Researcher: What surface does this nanobody cover on its target, a DUF3145 domain-containing protein from Actinomycetota?

The target sequence is: MPTRGVVYVHSSPPAVCPHVEWAIARVLGTPVRLEWTQQPADPTTVRAECSWSGRAGTGSELAAALRQWAMLRFEVTEEPSPGVDGERIMYAPGRGIFRASVSANGDIVVPEDRLRSLLATAAGPEALAHGLERLLGASWDTELEPYRHAGDGAPVTWLTQVG

The starting binder is: EVQLLESGGGEVQPGGSLRLSCAASGFKDGNAGSGWYRQAPGKQREWVSTILLLGKTSYAESVKGRFTISRDNAKNTLYLQMSSLRAEDTAVYYCAKYHPSKNIEEAFRVRPSYWGQGTLVTVKP

Computed backbone of the complex, before any changes:
């Protein structure tokens, strides 16, 4: 079933940008040229954003392709489709990957078994609070928030997966 | 109908303080990420601060240590406490929210979905 989502490359060194484009192109099966702009949060880096459409699961494939470069900051989203939950994936250097299912309105969804496991293993209220923050991706949100801010009219590239 | 209304702007001397408020209506969710942006004349809109899920806060480097974001979920109100104000802080300040929306495309973008009309802060030379 077709679905769609967004790739945010929040920061990339300029030298890595052709590799990022090539990685996205391999997943989508189409040539990719993104419109890179300076990242206000770190002026030595650039950012780009693209919307994509493709088969369910493409969001995870895009994230897997991009994580090959440890210095990137990126997010990938995928809308829910019949029989398949939506997904939000965040990556930051030194922190790694956060991934979670998302509802039709974009809220992070936490599976019941993850909550039960946390309740069974958390040693006290502080450990429980930290566990909940991890399940919700709060540390990734905190790190990525300054990078999410592009000026009005930032370019968006529209891509359709082939094959 | 979702509405955000900023207030508390005005004129202030350098080194002074102001507290901005943003009243939200038409929302059911008080935990969505919320933030402040500003735009000086002739410049692009600039992020100032966000209060995220579970109350985590983040600040632009230019305001860190001087501005404090907070919220009162019972009143559905967002605040920005500004202190040690400088001439370069002069701008129209906007509040914004990352609320789920009926527009699926906006729901899956990592950017604010709703904006207020702005309140002017002028720091006199």
């Amino acid at each position: 079933m077709p679905t769609r989502g967004v790739v945010y490359v929040h920061s990339s060194p300029p030298a890595v940008c052709p590799h990022v484009e090539w990685a996205i192109a391999r997943v989508l099966g189409t040539p990719v040229r993104l419109e890179w702009t300076q990242q206000p949060a770190d002026p030595t880096t650039v950012r780009a954003e693209c919307s994509w459409s493709g088969r369910a699961g493409t969001g995870s494939e895009l994230a897997a392709a991009l994580r090959q470069w440890a210095m990137l900051r990126f997010e990938v989203t995928e809308e829910p489709s019949p029989g398949v939950d939506g997904e939000r994936i965040m990556y930051a250097p030194g922190r790694g990957i956060f991934r979670a299912s998302v509802s039709a309105n974009g809220d992070i969804v936490v599976p019941e078994d993850r909550l039960r496991s946390l309740l069974a293993t958390a040693a006290g209220p502080e450990a429980l609070a930290h566990g909940l923050e991890r399940l919700l991706g709060a540390s990734w949100d905190t790190e990525l928030e300054p990078y999410r801010h592009a000026g009005d009219g930032a370019p968006v590239t529209w891509l359709t997966q082939v094959g | 109908e979702v509405q955000l209304l900023e207030s508390g702007g005005g004129e202030v001397q350098p080194g002074g303080s102001l507290r901005l408020s943003c009243a939200a209506s038409g929302f059911k969710d008080g935990n969505a990420g919320s933030g402040w942006y500003r735009q000086a004349p002739g410049k692009q809109r600039e992020w100032v601060s966000t209060i995220l899920l579970l109350g985590k806060t983040s600040y632009a480097e230019s305001v860190k240590g001087r501005f404090t974001i907070s919220r009162d979920n019972a009143k559905n109100t967002l605040y920005l406490q500004m202190s040690s104000l400088r001439a370069e802080d002069t701008a129209v300040y906007y509040c914004a929210k990352y609320h789920p929306s009926k527009n699926i495309e906006e729901a899956f973008r990592v950017r604010p979905s709703y904006w207020g009309q702005g309140t002017l802060v002028t720091v006199k030379p």

Modeller: It covers a helical patch rich in acidic residues, along with neighboring strands and loops. Every structure and outcome here reflects a prediction of the interface rather than a laboratory measurement. Numbering runs sequentially along each chain, without an antibody scheme.

Researcher: How does Ser58Trp in CDR2 fare alongside Arg109Tyr in CDR3?

Modeller: The pair is predicted to be very harmful. Binder Ser58 rests against target Glu145, while Arg109 touches target Val6, forms a salt bridge with Glu49 and hydrogen-bonds to Ser51. The mutant cannot be placed reliably. Added bulk or lost charge could be responsible, and the start remains the working design.

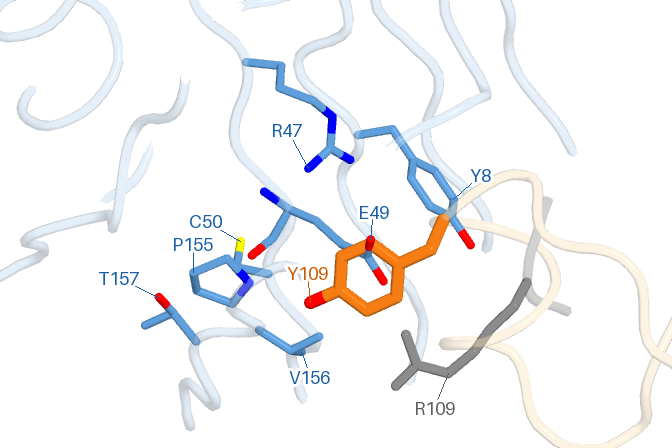
Arg109Tyr near target Tyr8 and Glu49, with the old side chain gray, the new one orange and target residues blue. Each close-up shows one of several predicted models, with close polar atoms joined by dashes; the text follows the consensus of the predictions, so the two can differ.

Researcher: What about Val110Gly in CDR3?

Modeller: It is predicted to be harmless, with no real gain, and is not kept. Valine lies against target Tyr8 and Arg148, and its backbone hydrogen-bonds to Tyr8. Glycine only grazes Arg148 and His149, and binder Phe108 and Arg109 also lose contacts. The contacts do not explain why this costs so little.

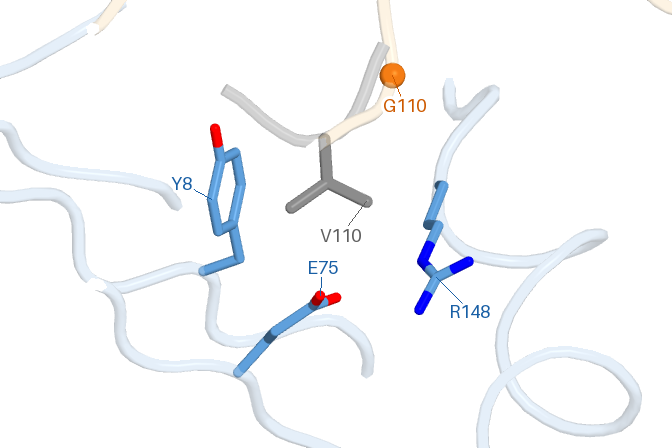
Val110Gly beside target Tyr8, Glu75 and Arg148.

Researcher: And Phe108Arg with Val110Phe, both in CDR3?

Modeller: This mutant is favored by the calculation and becomes the working design. The binder shifts position. Phe108 covers target Thr77, Glu79, Pro80, Val102 and Gly106, whereas arginine just brushes Tyr8, Glu49 and Val156. Binder Phe110 loses valine's backbone hydrogen bond but keeps target Tyr8 and Arg148 and adds His10 and Glu75. Its broad ring plausibly covers the strands better, though neither substitution can take the credit alone.

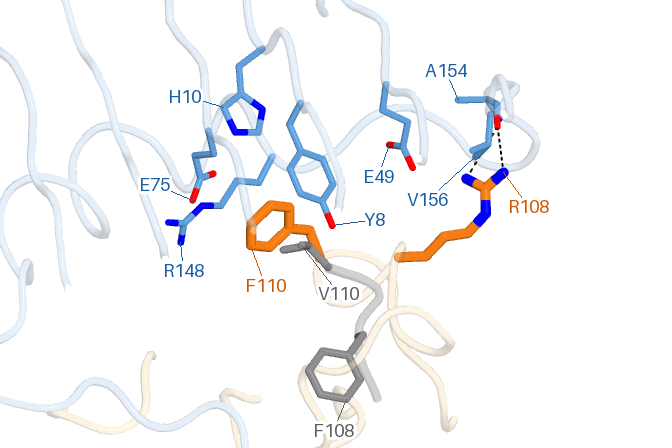
Phe108Arg and Val110Phe among target Tyr8, His10, Glu49, Glu75 and Arg148.

Researcher: What happens with Leu52Tyr and Lys56His in CDR2?

Modeller: They are computed to be strongly unfavorable and are dropped. On the helical patch, binder Leu52 sits against target Asp141, and Lys56 pairs with target Glu133. No dependable arrangement emerges for the mutant. Tyrosine may be too large, and the shorter, mostly neutral histidine would be a poor replacement in a salt bridge.

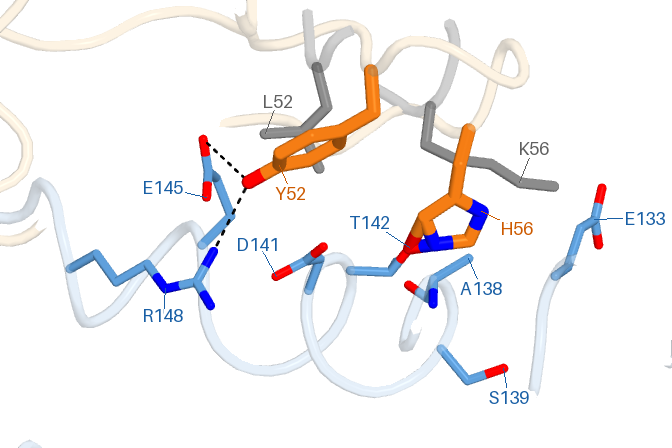
Leu52Tyr and Lys56His near target Glu133, Asp141 and Glu145.

Researcher: How about Asn103Ile with Arg109Ser in CDR3?

Modeller: The calculation is indifferent, so the working design stands. Asn103 skims target Glu79, while isoleucine settles against Thr77. Arg109 now lies near the similarly charged target Arg88, and serine makes no lasting contact. Adding packing and removing a likely repulsion sound useful, yet together they bring no clear benefit.

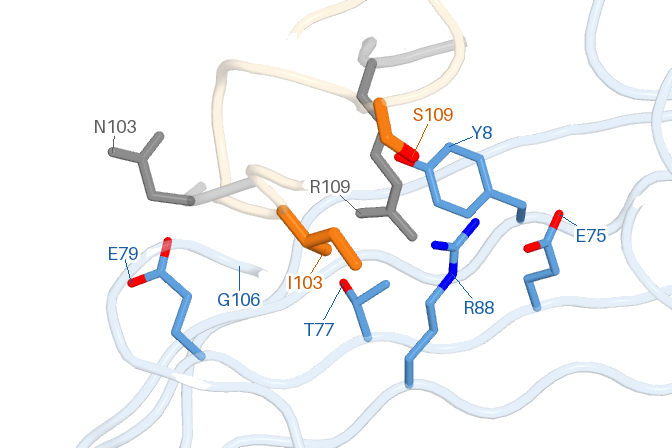
Asn103Ile and Arg109Ser with target Thr77, Glu79 and Arg88.

Researcher: What does Thr50Ile do in CDR2?

Modeller: On its own it is predicted to be very harmful, so threonine stays. Thr50 both touches and hydrogen-bonds to target Glu145, and with isoleucine the binder's placement becomes uncertain. Both side chains are branched, but isoleucine is larger and has no hydroxyl. It probably crowds the carboxylate while depriving it of a polar partner.

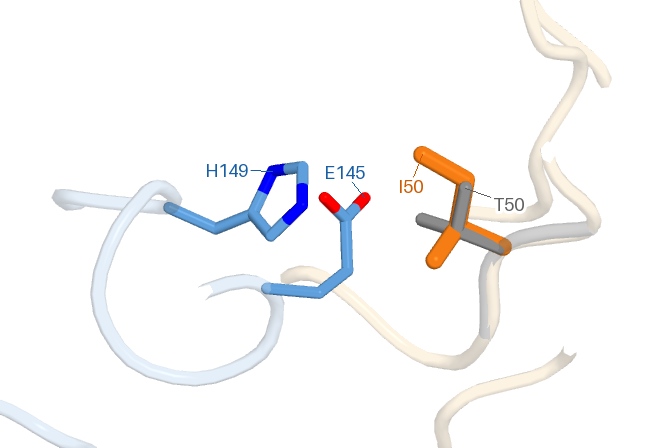
Thr50Ile beside target Glu145 and His149.

Researcher: And the CDR3 pair Glu105Arg and Phe110Gly?

Modeller: The calculation strongly disfavors it, and neither is retained. Binder Glu105 forms a salt bridge with target Arg4, although it also sits near acidic Glu79. Phe110 covers target Tyr8, His10, Glu75 and Arg148. The mutant has no trustworthy placement. Setting arginine against Arg4, removing the ring, or both could account for that.

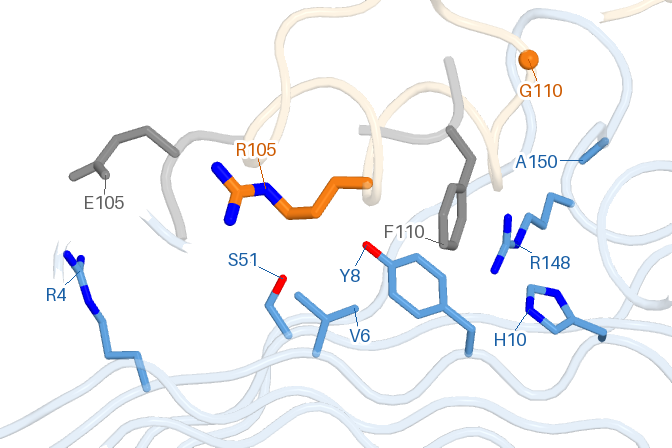
Glu105Arg and Phe110Gly near target Arg4, Tyr8, His10 and Arg148.

Researcher: What about Leu52Lys in CDR2?

Modeller: It is computed to be highly unfavorable, and leucine stays. Leucine leans on target Asp141, so lysine might seem a natural partner, but the mutant yields no reliable complex. This position may need compact nonpolar packing more than an opposite charge.

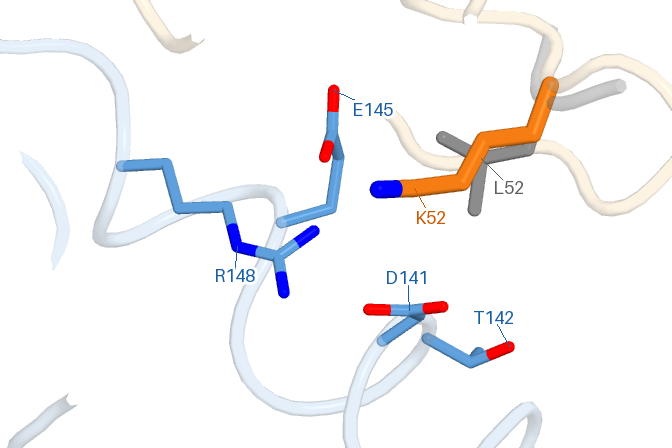
Leu52Lys with target Asp141, Thr142, Glu145 and Arg148.

Researcher: And next door, Leu53Asn?

Modeller: That is predicted to be helpful and joins the working design. Neither residue holds a steady contact with the target, although binder Tyr98 gains a hydrogen bond to target His149. The effect may be indirect, perhaps through the shape of CDR2, since local contacts do not explain it.

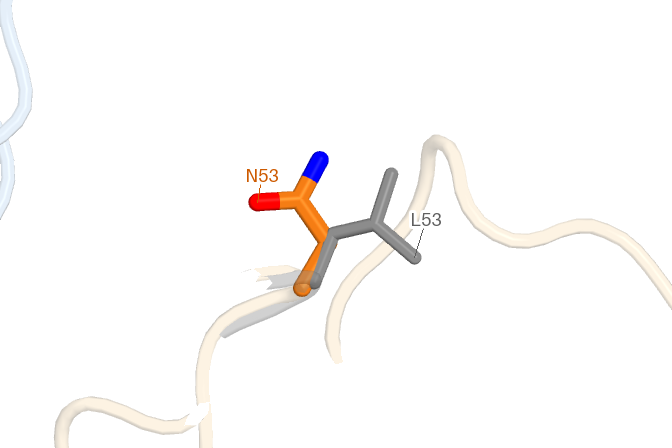
Leu53Asn, with no target residue near enough to draw.

Researcher: How do Ser101Pro and Ile104Val fare in CDR3?

Modeller: They are disfavored by the calculation and left out. Ser101 lightly touches target Asn105, and proline also brushes Arg88 and Gly106. Ile104 lies along target Thr77, Glu78 and Glu79, whereas valine meets Arg4, Gly5, Val6, Glu79 and Trp158, with a backbone hydrogen bond to Glu79. That wider reach does not explain the decline. Proline might constrain the loop awkwardly, but its effect is not isolated.

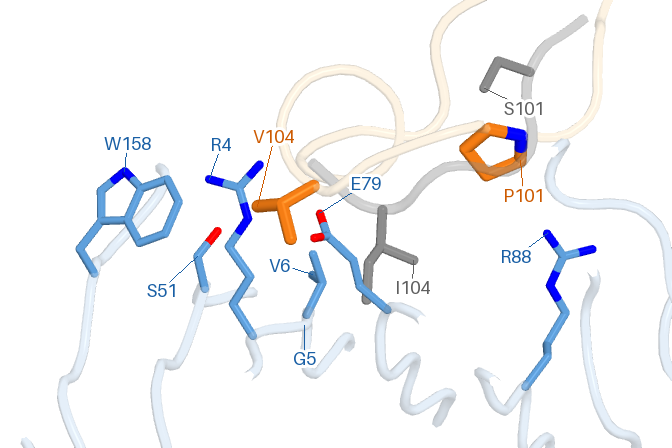
Ser101Pro and Ile104Val near target Arg4, Val6, Glu79 and Arg88.

Researcher: What about Asn103Tyr with Phe110His in the same loop?

Modeller: This mutant is predicted to be very harmful and is set aside. Asn103 only grazes target Asn105 and Gly106, while Phe110 rests on target Tyr8, Glu75 and Arg148. The new contacts cannot be assigned with confidence. Histidine's smaller, more polar ring may pack less well, or tyrosine may crowd the target loop.

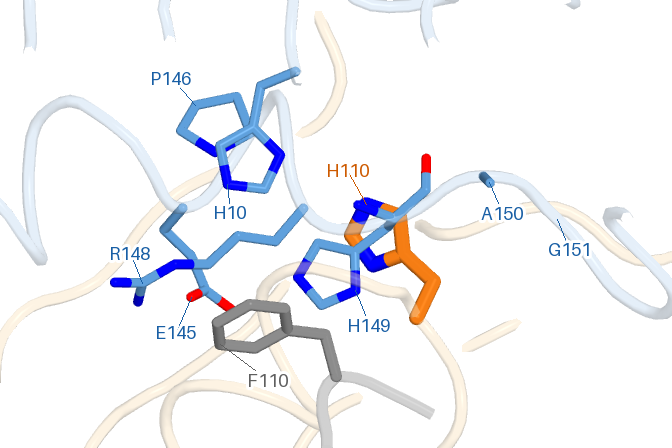
Phe110His near target His10, Arg148 and His149.

Researcher: And Lys102Asp with Phe110Gly, also in CDR3?

Modeller: Together they are computed to be severely unfavorable, leaving the working design unchanged. Binder Lys102 shares a backbone hydrogen bond with target Asn105, touches Gly106 and forms a salt bridge with Asp107. The mutant finds no convincing position. Aspartate could repel Asp107, and glycine removes the ring lying on the strands, so either might contribute.

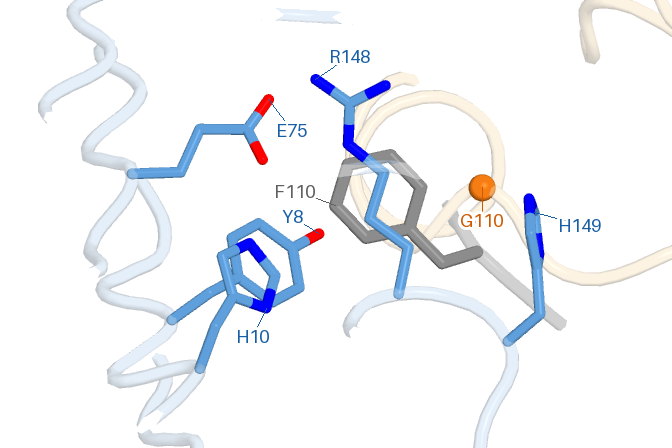
Phe110Gly with target Tyr8, His10, Glu75 and Arg148.

Researcher: What comes of Gly30Asn in CDR1 with Tyr98Arg in CDR3?

Modeller: The combination is computed to be favorable, and both are carried forward. Position 30 has no stable target contact either way. Tyr98 touches and hydrogen-bonds to target His149, whereas arginine forms a salt bridge with Glu145, despite lying near Arg148. Binder Trp47 gains a hydrogen bond to His149 and Leu54 gains packing against target Glu133 and Leu136, while Lys102 leaves target Gly106. The salt bridge is a plausible cause, but Asn30 may also matter.

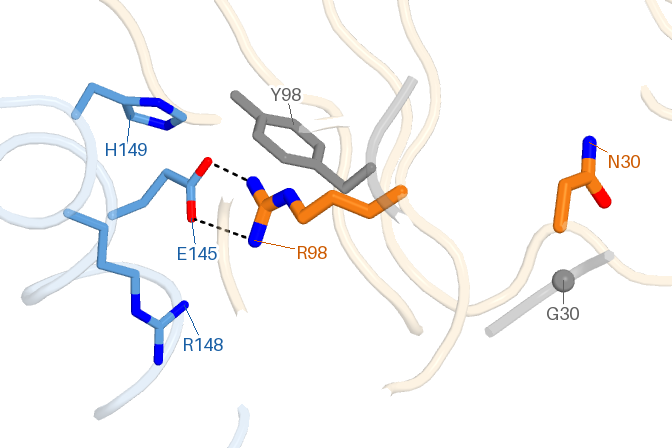
Gly30Asn and Tyr98Arg, with target Glu145, Arg148 and His149.

Researcher: What does Leu52Asn do in CDR2?

Modeller: It is heavily disfavored by the calculation and is not adopted. Leucine now lies against target Asp141 and Glu145, while asparagine keeps no steady contact. Binder Trp47 also loses its hydrogen bond to target His149, and Leu54 comes away from target Glu133. Asparagine is close to leucine in size, which suggests that nonpolar character matters here.

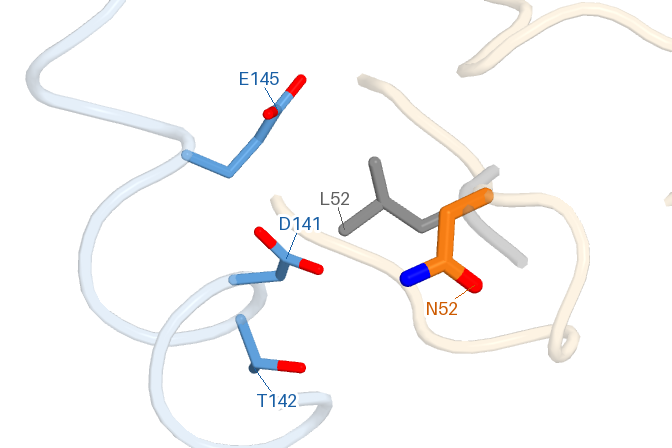
Leu52Asn beside target Asp141, Thr142 and Glu145.

Researcher: And His99Arg in CDR3?

Modeller: It is predicted to be harmless but offers no advantage, so histidine remains. Neither side chain engages the target consistently, which may explain the tolerance. Binder Ile104 loses its contact with target Gly5 at no evident cost.

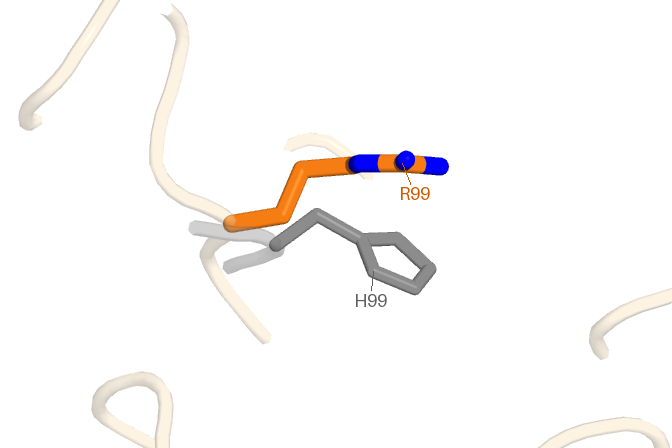
His99Arg, with no target residue close enough to show.

Researcher: Which design ranks highest overall?

Modeller: The one carrying Gly30Asn, Leu53Asn, Tyr98Arg, Phe108Arg and Val110Phe. The calculation strongly favors it over the start, and its interface is predicted with confidence.

Its sequence is: EVQLLESGGGEVQPGGSLRLSCAASGFKDNNAGSGWYRQAPGKQREWVSTILNLGKTSYAESVKGRFTISRDNAKNTLYLQMSSLRAEDTAVYYCAKRHPSKNIEEARRFRPSYWGQGTLVTVKP

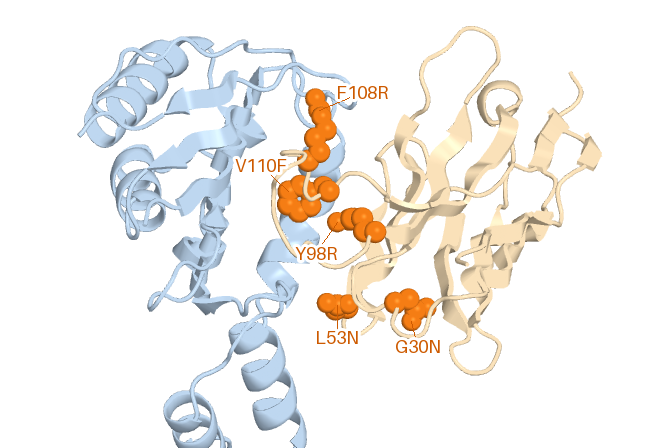
The whole final complex, with the target pale blue, the binder pale orange and side chains that differ from the start as orange spheres.

Researcher: What does this target want from a binder?

Modeller: On the helices, the predictions favor well-placed polar partners beside nonpolar packing. Target Glu145 takes a hydroxyl from binder Thr50 and a positive charge from Arg98. Target His149 hydrogen-bonds to framework Tyr37 and Trp47, and target Glu133 pairs with Lys56. Binder Leu52 and Leu54 supply the packing.

Across the strands and loops, the favored design lays the aromatic Phe110 against target Tyr8, His10 and Glu75, reaching helical Arg148 too. It pairs binder Glu105 with target Arg4 and binder Arg108 with target Glu49, while Lys102 and Ile104 rest against target Asn105 and Glu79, respectively. Several of these preferences rest only on contacts or paired substitutions.

The clearest predicted liabilities are isoleucine in place of binder Thr50 and a charged or polar replacement for Leu52, even beside acidic residues. Keeping Phe110 also looks prudent, although it is only replaced alongside other substitutions, and glycine is tolerated there in the starting design. Binder positions 53 and 99, which make no steady target contact, appear to leave room for variation.